# Tuning a minibinder against a bacterial adhesin

The target is an adhesin from a Gammaproteobacteria bacterium.

Target sequence: MKLSNKYLVFIQLTALFFISGGSAWAAEAPMICAVTETVACQKGGDCQSGSAADSNMPVLLKINPGKNEIISRKEDGEKKTSTIKQTTNDKAGRFVIYQGVEQGGAWSTVIDKTTGSMTISIAAGENDAVIIFGSCSASLLK

Starting binder sequence: MLNRYSLENVMEAARKEGKKLAKQIAEAAEYAKKNGIGDPLSKKLMKALRKKLEFLIEFVEDLREVKKAIEEEEKQ

All complexes here are computed models, so the binding outcomes drawn from them are predictions rather than measurements.

## Step 1

M1→L + V10→I + A13→V + D62→M is predicted to improve binding. In the binder's opening loop, L1 stays against target M31 and adds hydrogen bonds from its backbone to target K113 and S137. On helix 1, the larger I10 extends its reach to target I32 and S137, while V13 settles against target A34, V59 and L60.

On helix 2, M62 gives up the aspartate's hydrogen bonds and lies against target P30, I32 and K62. Fuller nonpolar packing plausibly explains the gain, though no substitution can be credited alone. This variant becomes the working design.

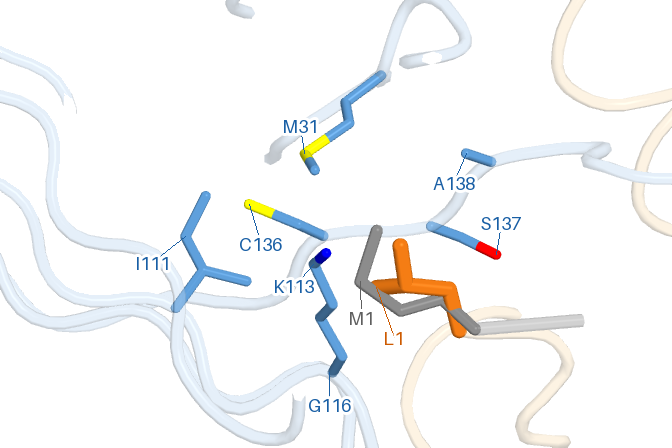
M1→L beside target M31, K113 and S137, with the old side chain gray, the new one orange and target residues blue. These views use one predicted model apiece and draw its polar contacts as dashes; the discussion ignores those that don't recur across predictions.

## Step 2

With K20→Q + L63→F, predicted binding is greatly reduced. Binder K20 only grazes the target, and Q20 has no lasting contact. F63 meets target I32 as leucine does, while binder Q24 loses its hydrogen bond to target E75. The ring may be too bulky here, but the contacts do not explain so large a drop. The working design stands.

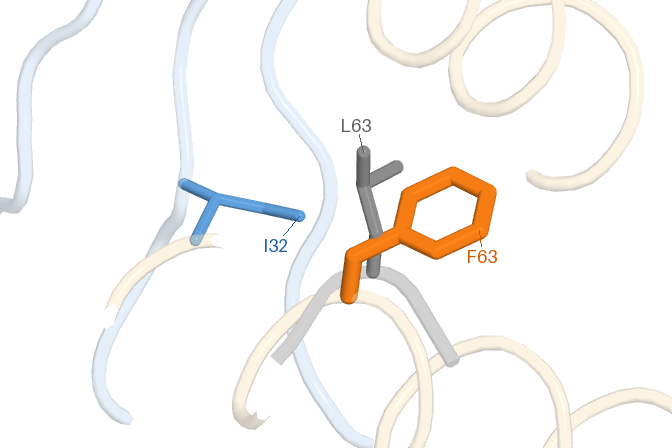
L63→F next to target I32.

## Step 3

S6→A + K51→G makes the design more likely to bind, by the model. Binder position 6 exchanges a hydrogen bond to the backbone of target T115 for packing against target G116. On helix 2, G51 gives up the lysine's salt bridge with target E78, but its backbone now hydrogen-bonds to target R73.

Small residues may let the helices sit closer to the target. The bond from binder Q24 to target E75 disappears here too, suggesting it is dispensable. Both substitutions are kept.

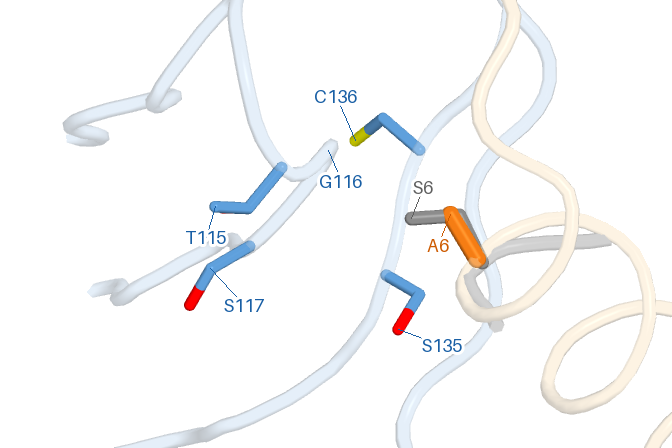
S6→A near target T115 and G116.

## Step 4

I10→V + K47→F + L56→Y + E58→A is predicted to impair binding. The shorter V10 no longer reaches target C136 or S137. On helix 2, F47 and A58 remove salt bridges to target E78 and K62, respectively. New packing of binder Y56 against target L60 apparently cannot repay these losses, and the set is dropped.

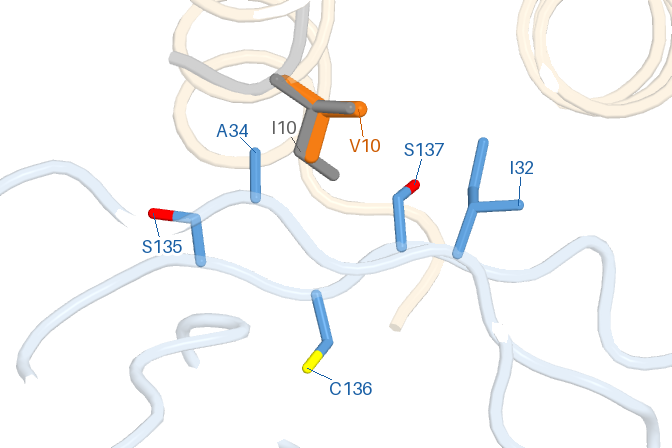
I10→V among target I32, A34, S135, C136 and S137.

## Step 5

F59→S + E65→F leaves the design less likely to bind, by the model. The ring of binder F59 spans target I32, C33 and L60, whereas serine reaches only I32, probably leaving this nonpolar patch poorly covered. Binder F65 loses the glutamate's hydrogen bond to target S139 and finds no stable partner. Neither substitution is kept.

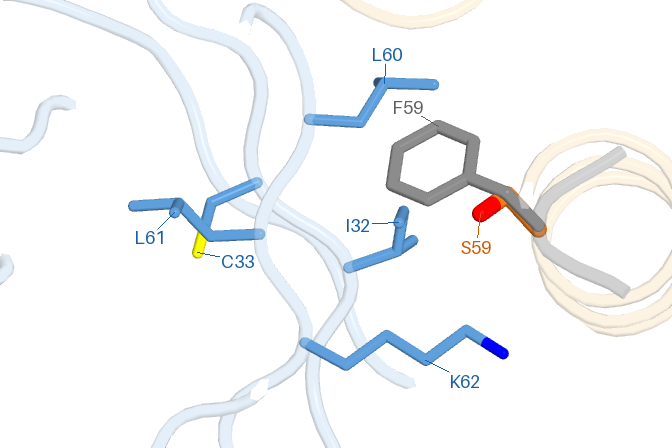
F59→S facing target I32, C33 and L60.

## Step 6

A14→N + L56→R is predicted to impair binding severely. The model cannot place this variant reliably, so its contacts are unknown. In the working design, A14 and L56 both sit at the edge of target L60, and larger polar or charged groups may be costly to bury beside that leucine. The pair is discarded.

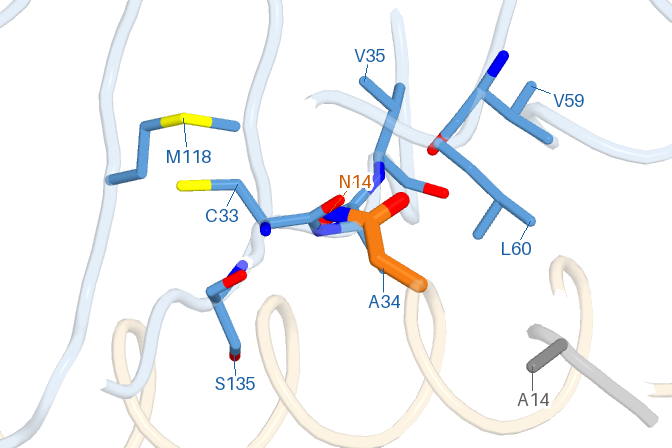
A14→N near target A34, V59 and L60, with the variant superimposed on the working design's pose.

## Step 7

After L63→I + E65→Q, predicted binding is essentially unchanged. Binder I63 rests against target I32 much as leucine does, as befits two nonpolar side chains of equal size. Binder Q65 loses the hydrogen bond to target S139, which either matters little or is offset by packing shifts around binder A14 and F59. The working design stays as it is.

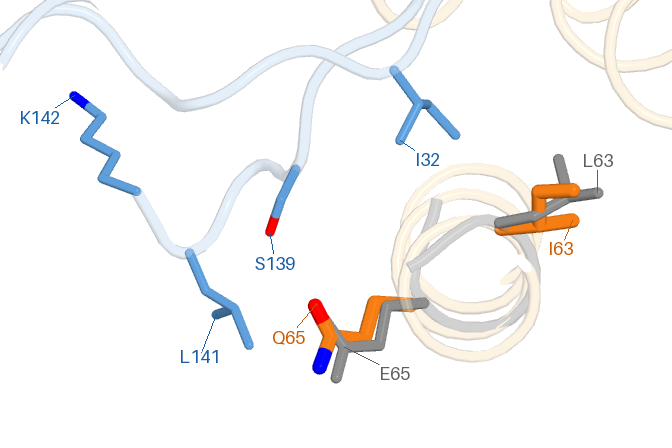
L63→I + E65→Q with target I32, S139, L141 and K142.

## Step 8

I10→P + E17→N + K47→F + L63→Y makes binding far less likely, by the model. No trustworthy pose emerges, so any explanation rests on chemistry. Proline lacks the backbone NH that a helix uses for hydrogen bonding, and may distort helix 1 where I10 meets the target's strands. Binder F47 also cannot form the lysine's salt bridge with target E78. None of these is carried forward.

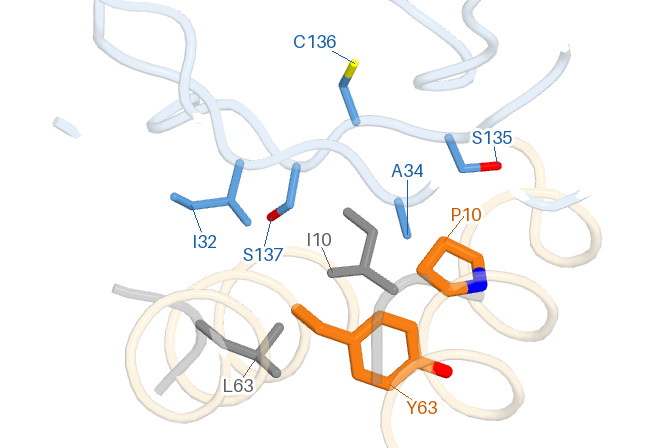
I10→P + L63→Y with target I32, A34 and S135 to S137.

## Step 9

With I10→S + A14→W, predicted binding falls sharply. Binder S10 only skims target A34 and S135, giving up the isoleucine's broad packing. For all its size, binder W14 hardly engages target L60, so added bulk at one site does not seem to replace packing lost at another. The working design is retained.

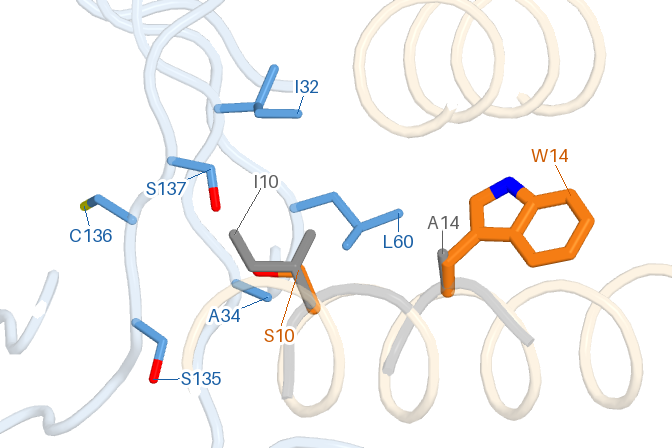
I10→S + A14→W near target A34, L60 and S135.

## Step 10

L1→F + E65→I leaves predicted binding about the same. Binder F1 adds packing against target I111, G116 and C136 but loses the backbone hydrogen bond with target K113. Binder I65 cannot keep the glutamate's bond to target S139. Extra packing may balance the lost polar contacts, and the pair is not adopted.

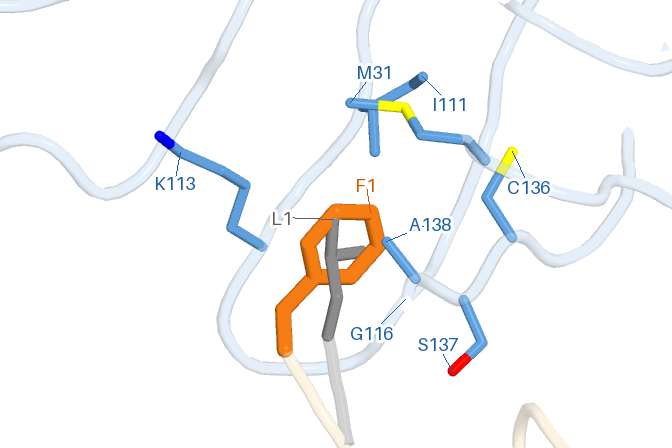
L1→F among target M31, I111, K113, G116 and C136.

## Step 11

I10→L + A14→S has little effect on predicted binding. Binder L10 keeps target I32, A34 and S137 as neighbors and trades S135 and C136 for C33, while binder S14 tucks against target L60. The contrast with step 9 suggests that this face tolerates changes that keep position 10 aliphatic and position 14 small. The working design keeps I10 and A14.

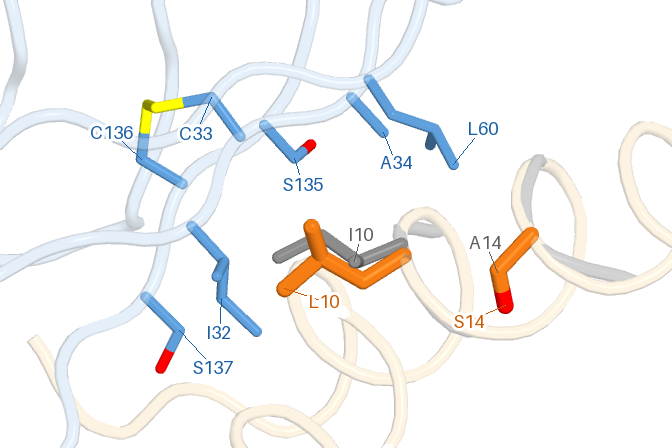
I10→L + A14→S beside target I32, C33, A34 and L60.

## Step 12

L1→Q + A6→G + N9→H + F59→N is predicted to impair binding greatly. Binder Q1 holds none of the leucine's contacts, and G6 lacks the methyl group that meets target G116. Binder H9 touches target T36 instead of bonding to S135, and binder N59 retains only target I32. Removing nonpolar packing at several sites at once is the likely cause, and the set is dropped.

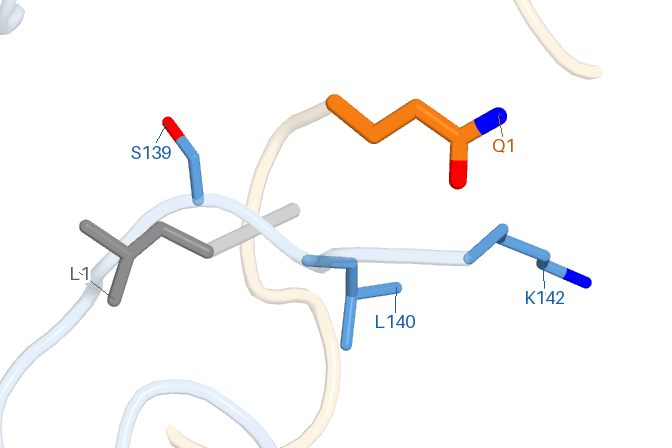
L1→Q near target S139, L140 and K142, with the old binder superimposed on the new pose.

## Step 13

After A14→L + F55→Y, the design is much less likely to bind, by the model. Binder Y55 gains hydrogen bonds to the backbone of target L60 and I71, yet binder G51 loses its bond to target R73, and L14 makes only glancing contact with target L60.

Crowding at position 14 or the cost of burying a hydroxyl could be responsible; the contacts do not settle which. New hydrogen bonds are no guarantee of a better prediction, and neither substitution is kept.

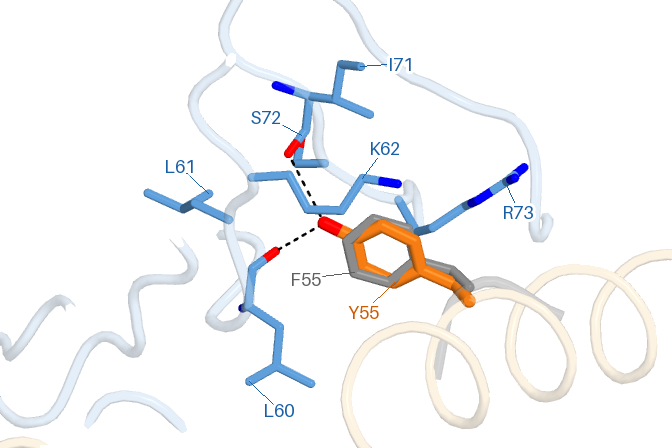
F55→Y among target L60, K62, I71 and R73.

## Step 14

With N9→T + V66→S, predicted binding is improved. Binder T9 rests against target S135 in place of a hydrogen bond. Binder S66 leaves target I32 and hydrogen-bonds to target S137 and the backbone of A138, so a small hydroxyl appears to suit this polar edge.

The binder's opening loop also engages target A138, through a new backbone hydrogen bond from L1 and packing by L2. Both substitutions join the working design, with their separate shares unknown.

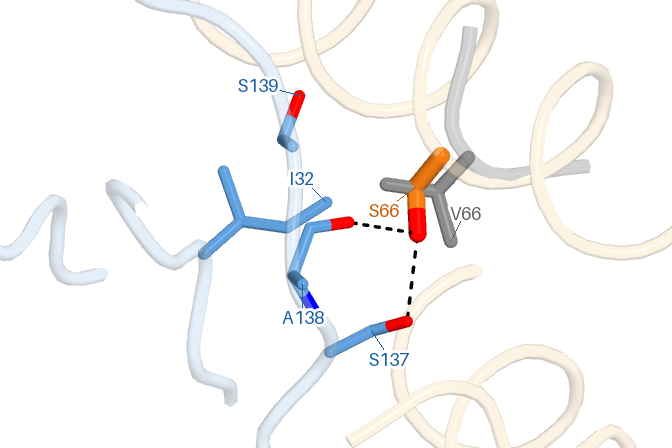
V66→S beside target I32, S137, A138 and S139.

## Step 15

A6→G + K52→Y strongly reduces predicted binding. Glycine again loses contact with target G116 and may loosen helix 1. Binder Y52 leans on target R73 but forfeits the salt bridge to target E75, and the bridge from binder K47 to target E78 also goes. This acidic stretch probably prefers positive partners. The working design stands.

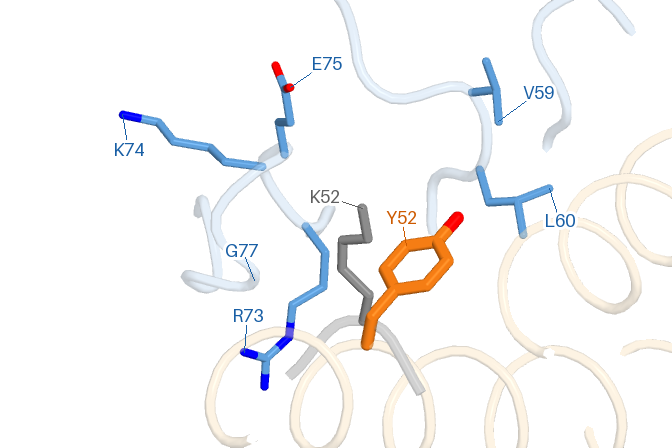
K52→Y near target R73 and E75.

## Step 16

L7→T + A14→W makes the design far less likely to bind, by the model. Binder T7 gains a hydrogen bond to target S137, but W14 only brushes target L60, against which alanine sits snugly. Binder L2, A6 and G51 lose contacts too. As in step 9, the large indole may disturb how the helices sit, and the pair is discarded.

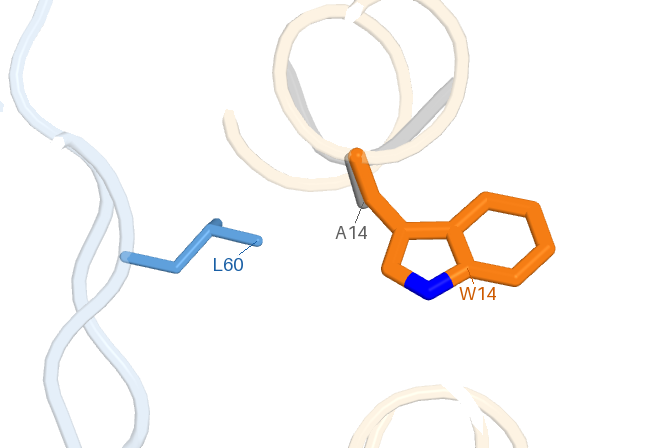
A14→W next to target L60.

## Step 17

E17→L + E58→D is predicted to impair binding. Though charged, binder E17 lies against both target V59 and L60, whereas leucine keeps only L60. Binder D58 preserves the negative charge but is a methylene shorter, which probably explains its lost salt bridge to target K62. Both glutamates remain in the working design.

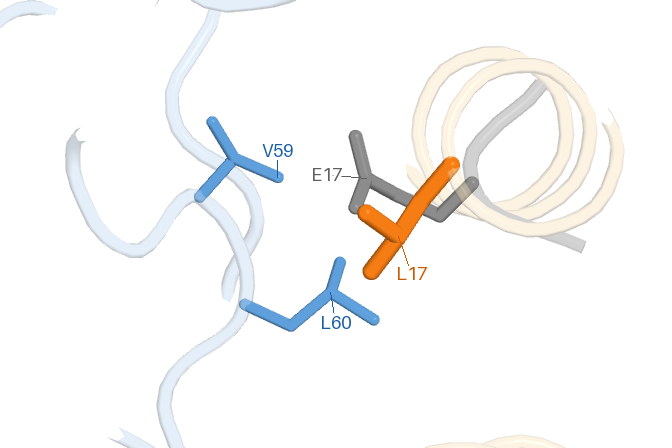
E17→L beside target V59 and L60.

## Step 18

With L1→A + I10→F, predicted binding is greatly reduced. The variant's placement is too uncertain to read contacts from. Alanine is probably too small to fill the site by target M31 and I111, while a rigid ring at binder position 10 may not fit against the target's strands. Neither is adopted.

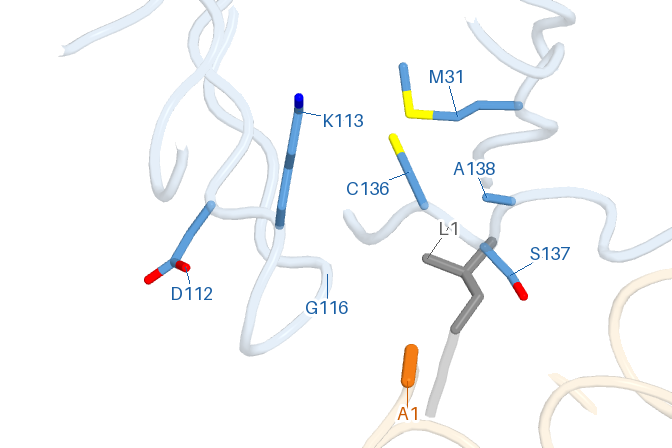
L1→A with target M31, K113, S137 and A138.

## Step 19

L2→F + E17→L + A48→V + E61→K is predicted to impair binding severely. Binder F2, L17 and V48 keep the same target partners as the residues they replace. Binder K61 loses contact with target K142, perhaps through repulsion between like charges, and the salt bridge from binder K47 to target E78 disappears. These changes only partly explain the drop, and the set is not kept.

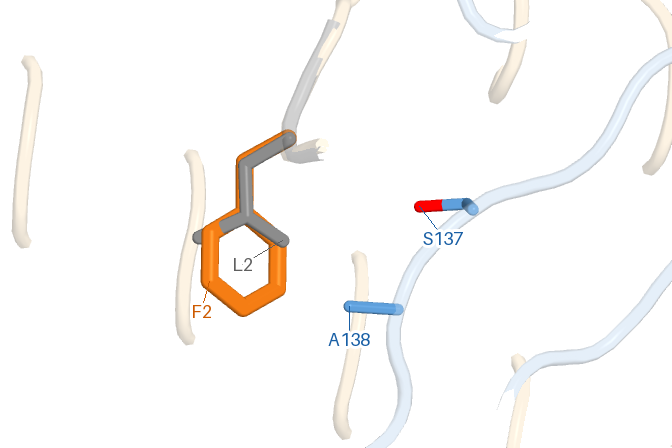
L2→F beside target S137 and A138.

## The resulting design

The best design is the one from step 14, which is far more likely to bind than the start, by the model, and has a confidently predicted interface. It carries M1→L + S6→A + N9→T + V10→I + A13→V + K51→G + D62→M + V66→S.

Final binder sequence: LLNRYALETIMEVARKEGKKLAKQIAEAAEYAKKNGIGDPLSKKLMKALRGKLEFLIEFVEMLRESKKAIEEEEKQ

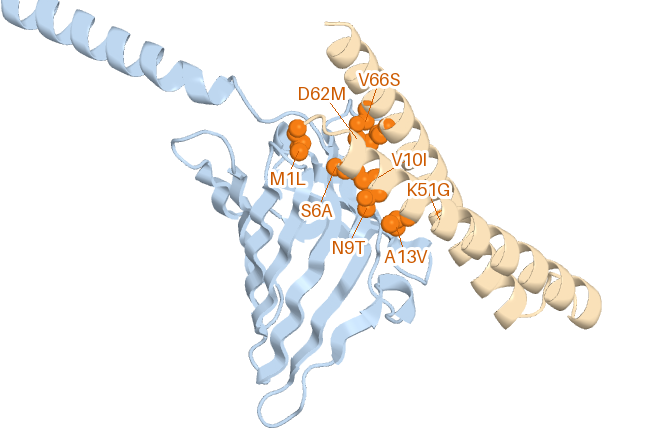
The final complex, with the target pale blue, the binder pale orange and side chains that differ from the start as orange spheres.

## What this target wants from a binder

Because substitutions always come in groups here, the preferences of single positions are inferences. The predictions favor nonpolar cover over target I32, A34, V59 and L60, supplied by isoleucine or leucine at binder position 10, valine at 13, phenylalanines at 55 and 59, methionine at 62 and an aliphatic residue at 63. They also favor leucine or phenylalanine at binder position 1, beside target M31.

Where the chains come close, the predictions favor small binder residues: alanine at 6, alanine or serine at 14, and glycine at 51. Around the rim, they favor binder T9 against target S135, binder S66 bonding to target S137 and A138, and salt bridges from binder K47, K52 and E58 to target E78, E75 and K62, respectively.

The changes to avoid in the binder are those that accompany reduced predicted binding: small or polar residues at 1 and 59, serine, proline or phenylalanine at 10, glycine at 6, bulk at 14, aromatic rings at 63, and replacements that break those salt bridges.